Mutating a nanobody against a bacterial HPt domain-containing protein

Our target is a bacterial HPt domain-containing protein.

Target sequence: MTIRECYDAMGGNYADVEGRLRTEERIKKFVLRVLNDSSYELLCKSIEDRNMPEAFRAAHTIKGICQNLSLDRLYESSNNLAELLRNKEDYSADLEPVLEKVKEDYQVTIDCIKQLD

Starting nanobody, numbered sequentially along the chain: EVQLVESGGGLVQAGGSLRLFCAASGFNFDNYIMAWLRQAPGKRREWVADILYDGDAAYADSVKDRFTISRDNAKNTVSLQMNSLKPEDTAIYFCARRYLFVGGGGLGVSKEYDYWGQGTQVTVSS

Modelled complex:
């Protein structure tokens, strides 16, 4: 799978990231680093532990990574979750549908990145 | 205080060469993409070349194979070797920086240049 095909499959904006990073080789180099990011695992653990400030920080980090790499699909869901969690101290079951969308989008994103040539 | 100071500009005949220098200070040089941009009279500022912390360089098509960007992370300098100069290379050349953070599996890259030098004039006569 080429980096352009990968961006199409994961709902990213290739033209936008190319404007920032200039070359396909740079874009691949930085996109592959997403596989080593621990923010998703931290997000899931923080919600399981009901540590809502940590869950916010993790969601906000995922959002930032997506913004920097123009991963628009995962950006939208992680941003929605981060806004729901902003300034929250307590768990609410209302977060669960929003979290499920983040999990879905994250899995699509990771699966696409793993198929890069 | 952040500073980017360009030097090495001047007047040169077509086909000639110049080497530009940019001295950087007041920031963690390794956390930035360093770039050269240029602005010709009556034209918008255009990207010429940039270089990452690890030496990974990229060039605009109009200067590829004629210009070489390099950086010295120990001395906090960027240079632009310009060969086979053409009258259309006439412009003010600016050294600029753009944030690039790489760590912990994360990436931060700014979309915008956040600091430019004052520029150095390059004039290529025919």
């Amino acid at each position: 799978m080429t980096i352009r095909e990968c961006y199409d499959a994961m709902g990213g904006n290739y033209a936008d990231v190319e404007g920032r990073l200039r070359t396909e080789e740079r874009i691949k180099k930085f996109v592959l680093r997403v596989l080593n990011d621990s923010s998703y695992e931290l997000l899931c653990k923080s919600i399981e532990d009901r540590n809502m400030p940590e869950a916010f920080r993790a969601a906000h980090t995922i959002k930032g990574i997506c913004q920097n790499l123009s991963l628009d699909r995962l950006y939208e869901s992680s941003n929605n979750l981060a806004e729901l969690l902003r300034n929250k101290e307590d768990y609410s079951a209302d977060l669960e549908p929003v979290l499920e969308k983040v999990k879905e989008d994250y899995q699509v994103t990771i699966d696409c990145i793993k198929q890069l040539d | 205080e952040v500073q980017l100071v360009e030097s090495g500009g001047g007047l040169v005949q077509a086909g000639g060469s110049l080497r530009l220098f940019c001295a950087a200070s007041g920031f963690n040089f390794d956390n930035y993409i360093m770039a050269w941009l240029r602005q010709a009279p009556g034209k918008r500022r255009e990207w010429v070349a940039d270089i990452l912390y690890d030496g990974d360089a990229a060039y605009a098509d109009s200067v590829k194979d004629r210009f070489t960007i390099s950086r010295d992370n120990a001395k906090n300098t960027v240079s632009l070797q310009m060969n086979s100069l053409k009258p259309e290379d006439t412009a003010i050349y600016f050294c600029a920086r753009r944030y690039l953070f790489v760590g912990g599996g994360g990436l931060g890259v700014s979309k915008e240049y956040d600091y430019w030098g004052q520029g150095t004039q390059v004039t290529v006569s025919s």

All structures and binding effects here are computer predictions rather than measurements.

We begin with K111S. In the nanobody's CDR3 loop, Lys111 forms a salt bridge with target Asp16 and lies against the target's like-charged Arg20. The predicted interaction loses strength, so we keep the parent sequence, our best design so far. Serine only grazes Arg20, which suggests that lysine's bridge and packing outweigh the repulsion.

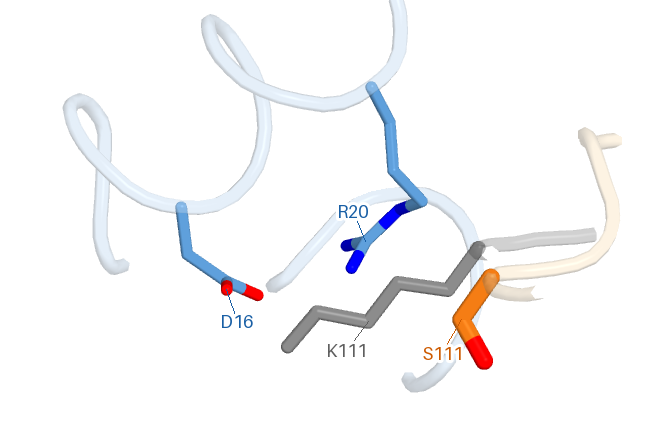
K111S near target Asp16 and Arg20, with the old side chain gray, the new one orange and target residues blue. Throughout, dashed lines are the polar contacts of just the one model drawn; the description keeps to bonds found in a majority of the models.

Next comes L100I/G103Q/G108I, in CDR3. Leu100 rests on target Phe30, while the glycines skim target Arg33 and Asn68. Predicted affinity improves, and this becomes the parent sequence. The new residues touch those same partners only lightly, but binder Gly104 gains a backbone hydrogen bond to Arg33. The loop may sit better, though we cannot credit any single mutation.

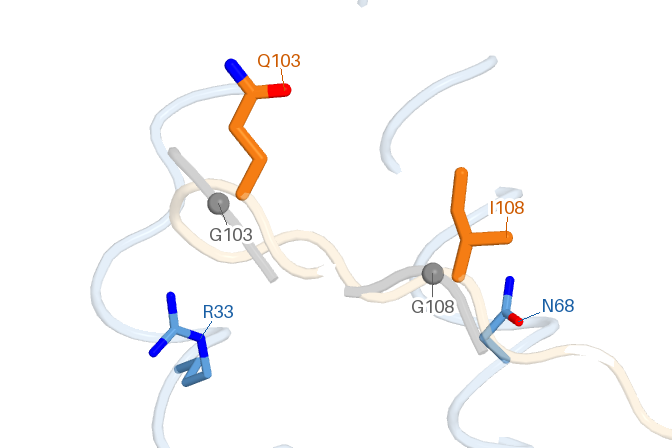
G103Q and G108I with target Arg33 and Asn68.

Round three is D54L/D56F/L107G. In CDR2, Asp54 pairs with target Lys29, and Asp56 with target Arg26 and Lys29. In CDR3, Leu107 contacts target Leu21, Phe30 and Asn68. The binder is predicted to be far looser, and we discard it. No reliable pose emerges, plausibly because both charge pairing and hydrophobic bulk are removed.

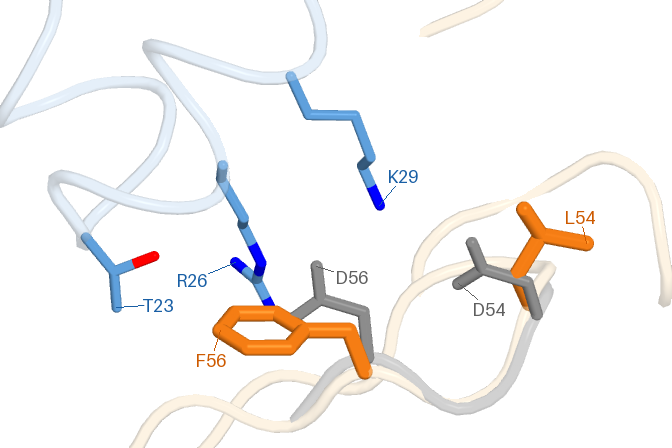
D56F and D54L laid onto the parent's pose, with target Thr23, Arg26 and Lys29.

Now take R98N. Arg98, in CDR3, hydrogen-bonds to the backbone of target Arg20, despite sitting near the target's positive Arg22. Binding-wise, the variant is predicted to be severely impaired. It cannot be placed with confidence; perhaps asparagine is too short to reach that backbone.

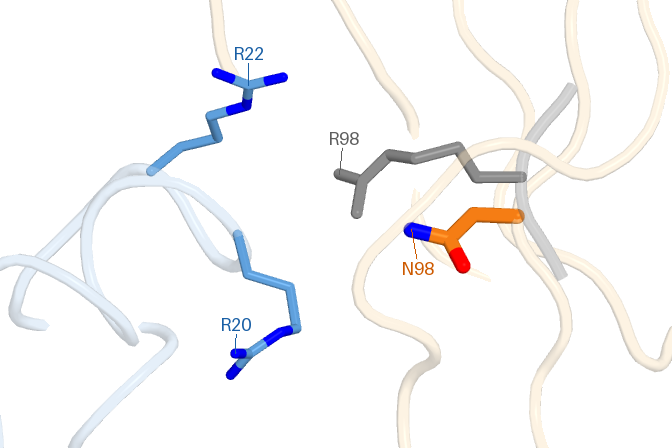
R98N with target Arg20 and Arg22.

V109N changes a CDR3 valine that leans on target Arg20 and makes a backbone hydrogen bond to target Asn68. The modelled interaction is much weaker than the parent's. The pose is uncertain, but a polar amide may be a poor substitute for valine against the hydrocarbon stem of Arg20.

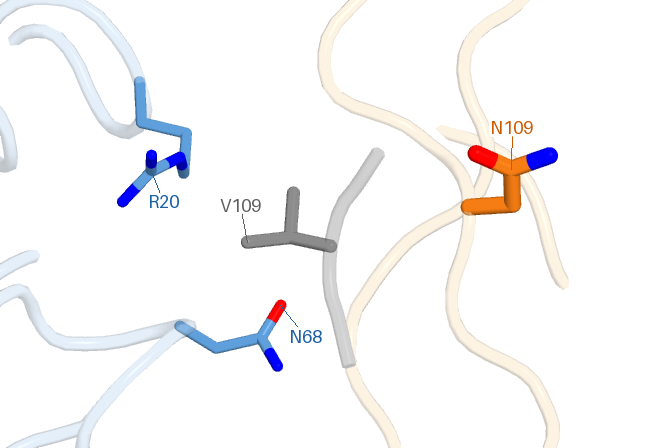
V109N laid onto the parent's pose, with target Arg20 and Asn68.

Round six is G104S/L107I, in CDR3. Gly104 has its backbone bond to target Arg33; Leu107 covers target Leu21 and Phe30 and bonds to Asn68. Computed affinity rises, and both mutations carry forward. Ile107 keeps the Asn68 bond and settles against target Leu69, while Ser104 only brushes target Arg33 and Asp37. Nearby, binder Ile100 now packs against Phe30, and binder Gly105 and Val109 gain backbone bonds to target Asp37 and Arg20, respectively. The benefit may therefore be spread along the loop.

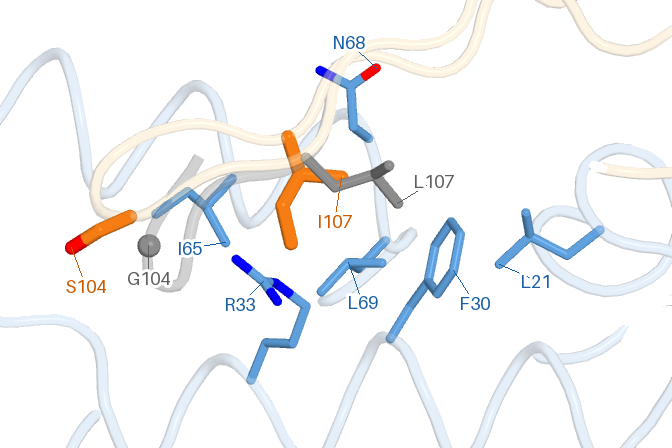
L107I and G104S with target Leu21, Phe30, Arg33, Ile65, Asn68 and Leu69.

R98G/I100V alters the CDR3 arginine that holds the backbone of target Arg20 and the isoleucine on target Phe30. The prediction is a much looser binder, so the parent sequence stays. There is no dependable pose. Since replacing Arg98 alone is so costly, its loss could be enough to explain this.

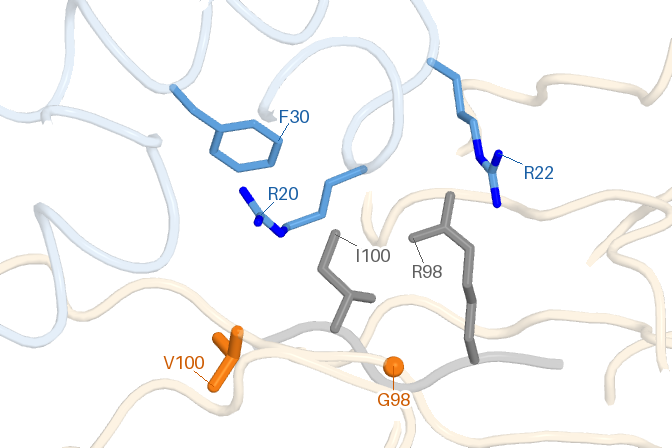
R98G and I100V with target Arg20, Arg22 and Phe30.

Back in CDR2, we have L52Y/D54E. Leu52 lies against target Arg26, and Asp54 bridges to target Lys29. Predicted binding is badly impaired. Tyr52 reaches both Arg26 and target Phe30, but Glu54 finds no steady partner, and binder Asp56 and Ile100 lose their packing. Keeping the charge does not keep the salt bridge, and the tyrosine may crowd its neighbours.

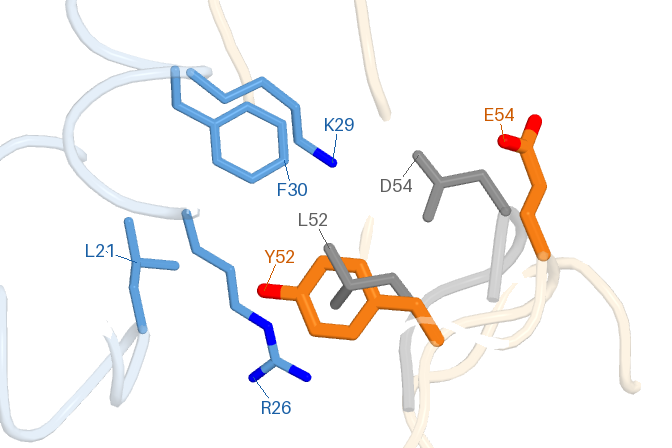
L52Y and D54E with target Leu21, Arg26, Lys29 and Phe30.

Round nine, Q103G/I107L/I108G, restores three starting residues in CDR3. Gln103 and Ile108 lightly touch target Arg33 and Asn68, while Ile107 engages target Asn68 and Leu69. The computed interaction loses a great deal of strength. Leu107 moves onto target Arg33, Val34 and Ile65, the glycines make little contact, and binder Val102 loses target Phe30 and Arg33. Flexible glycines may let the loop rearrange, so even lightly touching residues could matter.

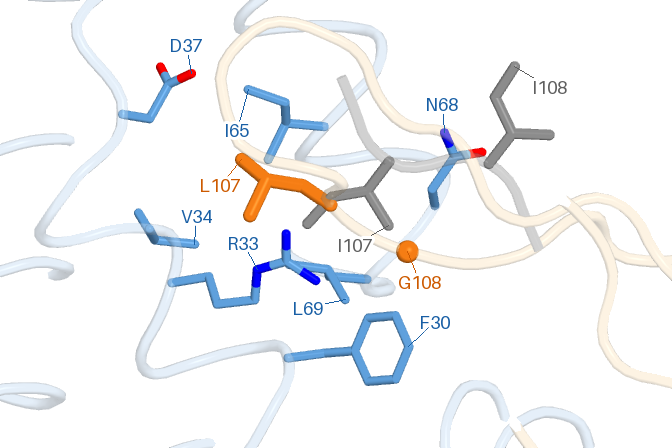
I107L and I108G with target Phe30, Arg33, Val34, Asp37, Ile65, Asn68 and Leu69.

Consider V102F, at the CDR3 valine resting on target Phe30 and Arg33. Predicted affinity declines sharply. Phenylalanine keeps both partners, and some neighbours gain contacts, but binder Gly105 and Val109 lose their backbone bonds to target Asp37 and Arg20. Fitting the ring here may distort the loop.

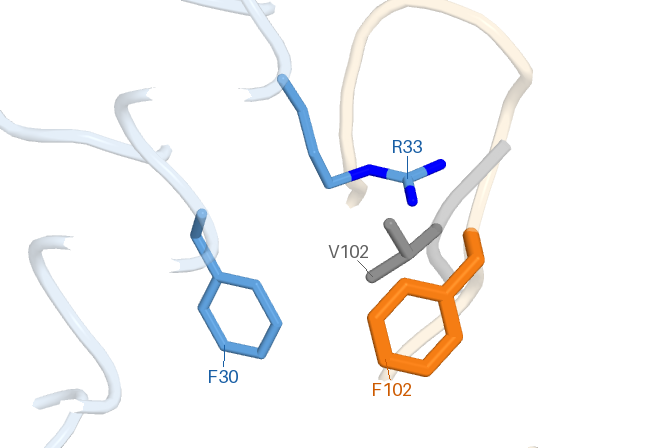
V102F with target Phe30 and Arg33.

L52D/V102D replaces the CDR2 leucine on target Arg26 and the CDR3 valine on target Phe30 and Arg33. This binder is expected to be far looser than the parent. Asp52 bridges to Arg26 and target Lys29, but binder Asp56 loses its own Lys29 bridge, and Asp102 has no stable contact. One new acid seems to compete with an existing one, while the other gives up packing.

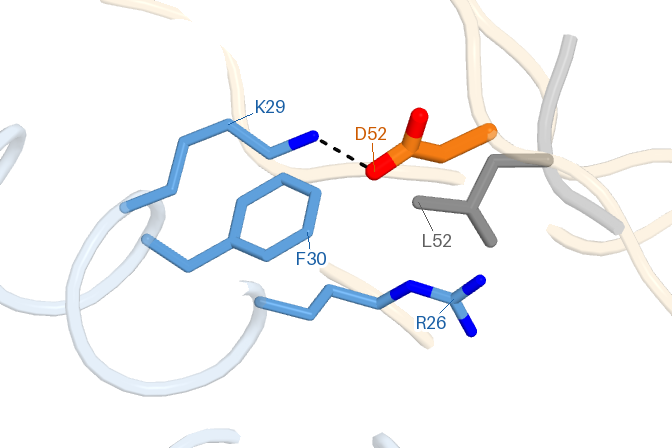
L52D with target Arg26, Lys29 and Phe30.

Round twelve is L52E/G105T. Leu52 sits against target Arg26, and CDR3's Gly105 makes a backbone bond to target Asp37. In the prediction, binding is heavily impaired. Without a trustworthy pose, contacts cannot tell us why. Another acid may crowd CDR2 with charge, or threonine may resist a backbone shape that glycine allows.

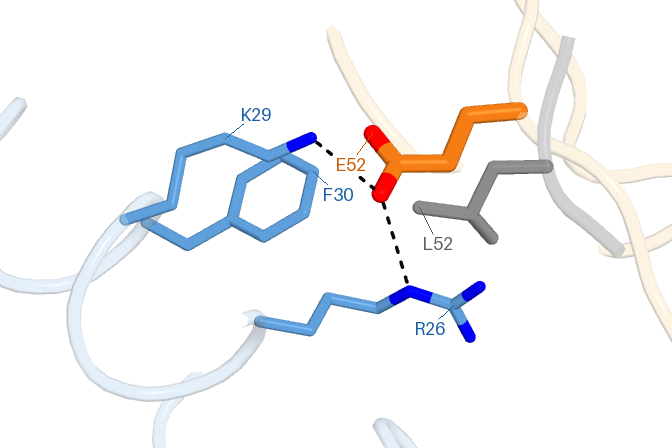
L52E with target Arg26, Lys29 and Phe30.

I100F changes the CDR3 isoleucine lying on target Phe30. The modelled interaction gains strength, and we have a new parent sequence. Phe100 keeps that partner, binder Ile107 adds packing against target Leu21 and Phe30, and binder Gln103 gains a backbone bond to target Arg33. In exchange, binder Val102 leaves Phe30, and Gly105 and Ile107 lose their backbone bonds. Here the credit belongs to one mutation, plausibly because one aromatic ring offers the other a broad packing surface.

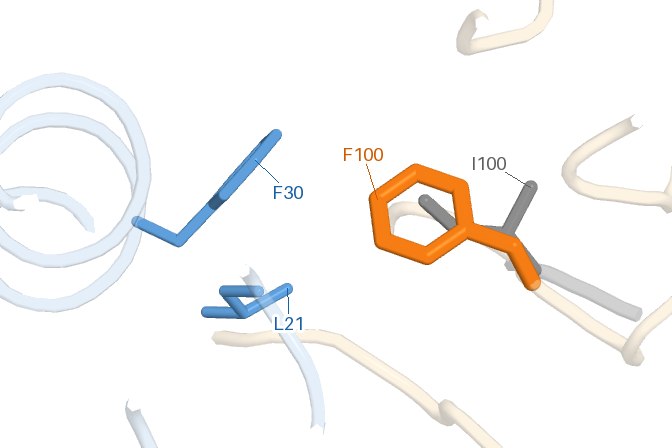
I100F with target Leu21 and Phe30.

Next is D56Q/I107S. Asp56, in CDR2, pairs with target Arg26 and Lys29, while Ile107, in CDR3, covers target Leu21, Phe30 and Leu69. Computed affinity falls steeply, and neither mutation is kept. No clear pose is found. Glutamine cannot form salt bridges and serine offers little hydrophobic surface, so either could be responsible.

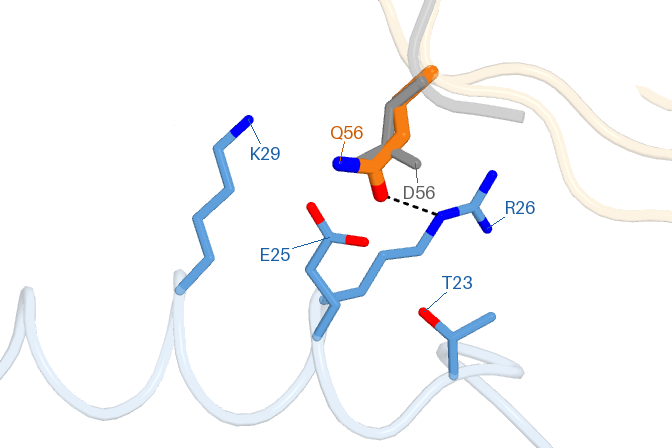
D56Q with target Thr23, Glu25, Arg26 and Lys29.

I107L/K111D changes that same isoleucine on the hydrophobic patch, plus the CDR3 lysine bridging to target Asp16. The binder is predicted to be looser. Asp111 now pairs with target Arg20. Leu107 keeps target Phe30 and gains a backbone bond to target Asn68, but leaves Leu21 and Leu69. The new bonds apparently do not repay the lost bridge and packing.

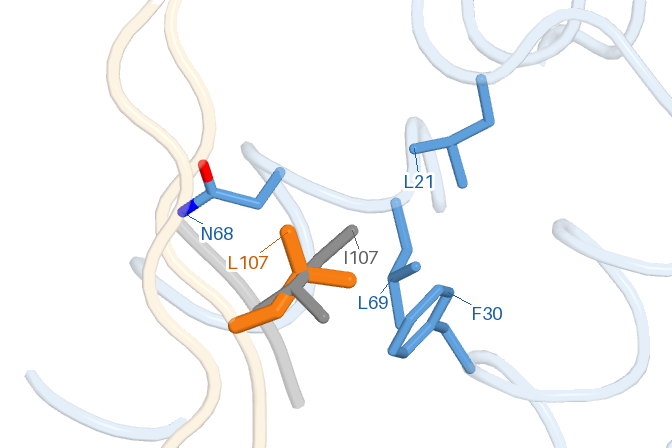
I107L with target Leu21, Phe30, Asn68 and Leu69.

Round sixteen is D50L/D54S, in CDR2. Asp50 forms salt bridges with target Arg22 and Arg26, whereas Asp54 now only grazes target Lys29. Binding-wise, the variant is modelled as greatly impaired. Its placement is unresolved, but I suspect D50L, which would leave those arginines without their shared acid.

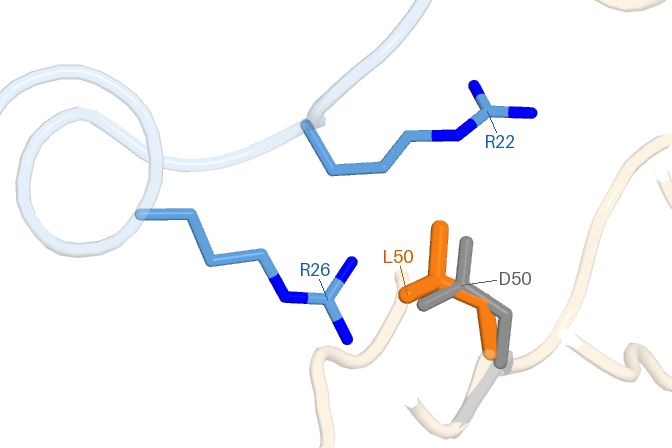
D50L laid onto the parent's pose, with target Arg22 and Arg26.

G106N/I107T/I108F rewrites a stretch of CDR3. Gly106 and Ile108 skim target Arg33 and Asn68, flanking Ile107 on the hydrophobic patch. The predicted interaction loses much of its strength. Asn106 meets target Ile65, and Thr107 and Phe108 engage Asn68, but threonine keeps only Phe30 of the patch. Binder Gln103 and Lys111 also lose their bonds to target Arg33 and Asp16, so the new contacts seem to come at the expense of better ones.

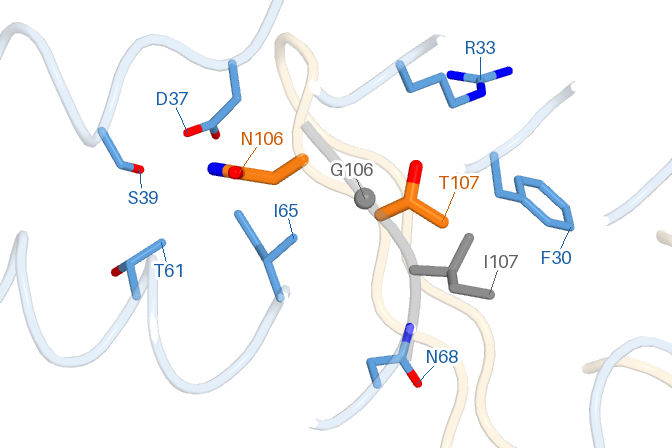
I107T and G106N with target Phe30, Arg33, Asp37, Ser39, Thr61, Ile65 and Asn68.

Now L52I/D54G/V102A. In CDR2, Leu52 contacts target Arg26 and Phe30 and Asp54 brushes target Lys29; in CDR3, Val102 rests on target Arg33. Predicted affinity declines. Ile52 keeps both partners, but Gly54 and Ala102 touch little. Although binder Arg98 gains a bond to the backbone of target Gly19, binder Lys111 loses target Asp16 and Arg20. The smaller side chains may leave the loops less well supported.

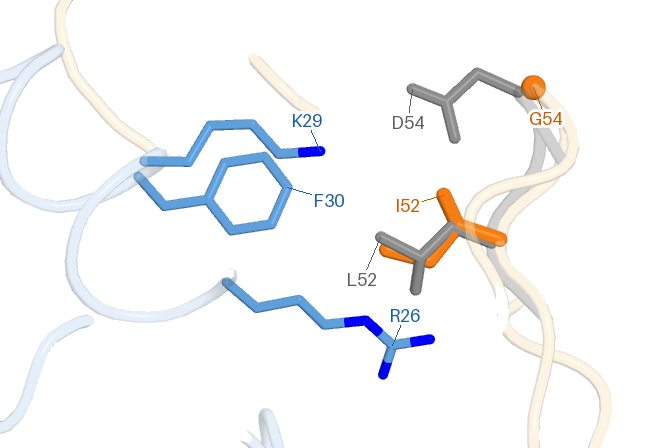
L52I and D54G with target Arg26, Lys29 and Phe30.

Our best design is therefore the one from round thirteen. It carries L100F/G103Q/G104S/L107I/G108I, all in CDR3, and has a confidently modelled interface and far better predicted binding than the start.

Final sequence: EVQLVESGGGLVQAGGSLRLFCAASGFNFDNYIMAWLRQAPGKRREWVADILYDGDAAYADSVKDRFTISRDNAKNTVSLQMNSLKPEDTAIYFCARRYFFVQSGGIIVSKEYDYWGQGTQVTVSS

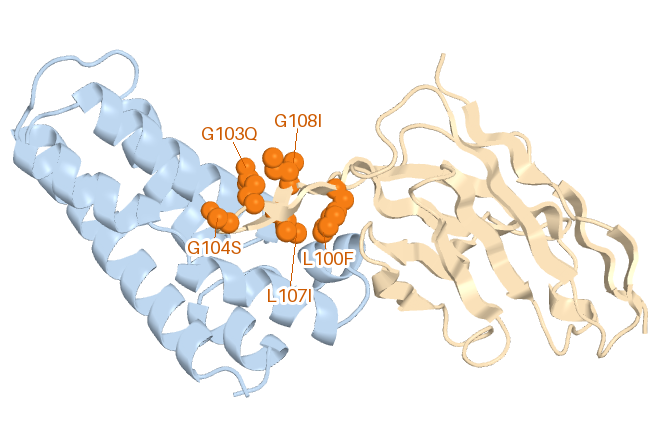
The whole final complex, with the target pale blue, the binder pale orange and side chains that differ from the start as orange spheres.

So what does this target want? Opposite its basic Arg22, Arg26 and Lys29, the predictions favor aspartates at binder positions 50 and 56, with Leu52 packing alongside and Asp54 left in place. On its hydrophobic patch, they favor an aromatic ring at binder position 100 against Phe30, and isoleucine at 107 across Leu21, Phe30 and Leu69, although 107 is never varied alone.

Around these, they favor compact valines at binder positions 102 and 109, against target Arg33 and Arg20, and the long side chains of Arg98 and Lys111, reaching the target's Arg20 backbone and Asp16. Binder Trp47 and Tyr113 contact target Arg22 but remain untested.

The predictions argue against stripping CDR2's acids, adding another at 52, enlarging 102, or putting small or polar residues at 107 and asparagine at 109. They also discourage replacing a positive residue just because a like charge is nearby, so look first at what else it holds.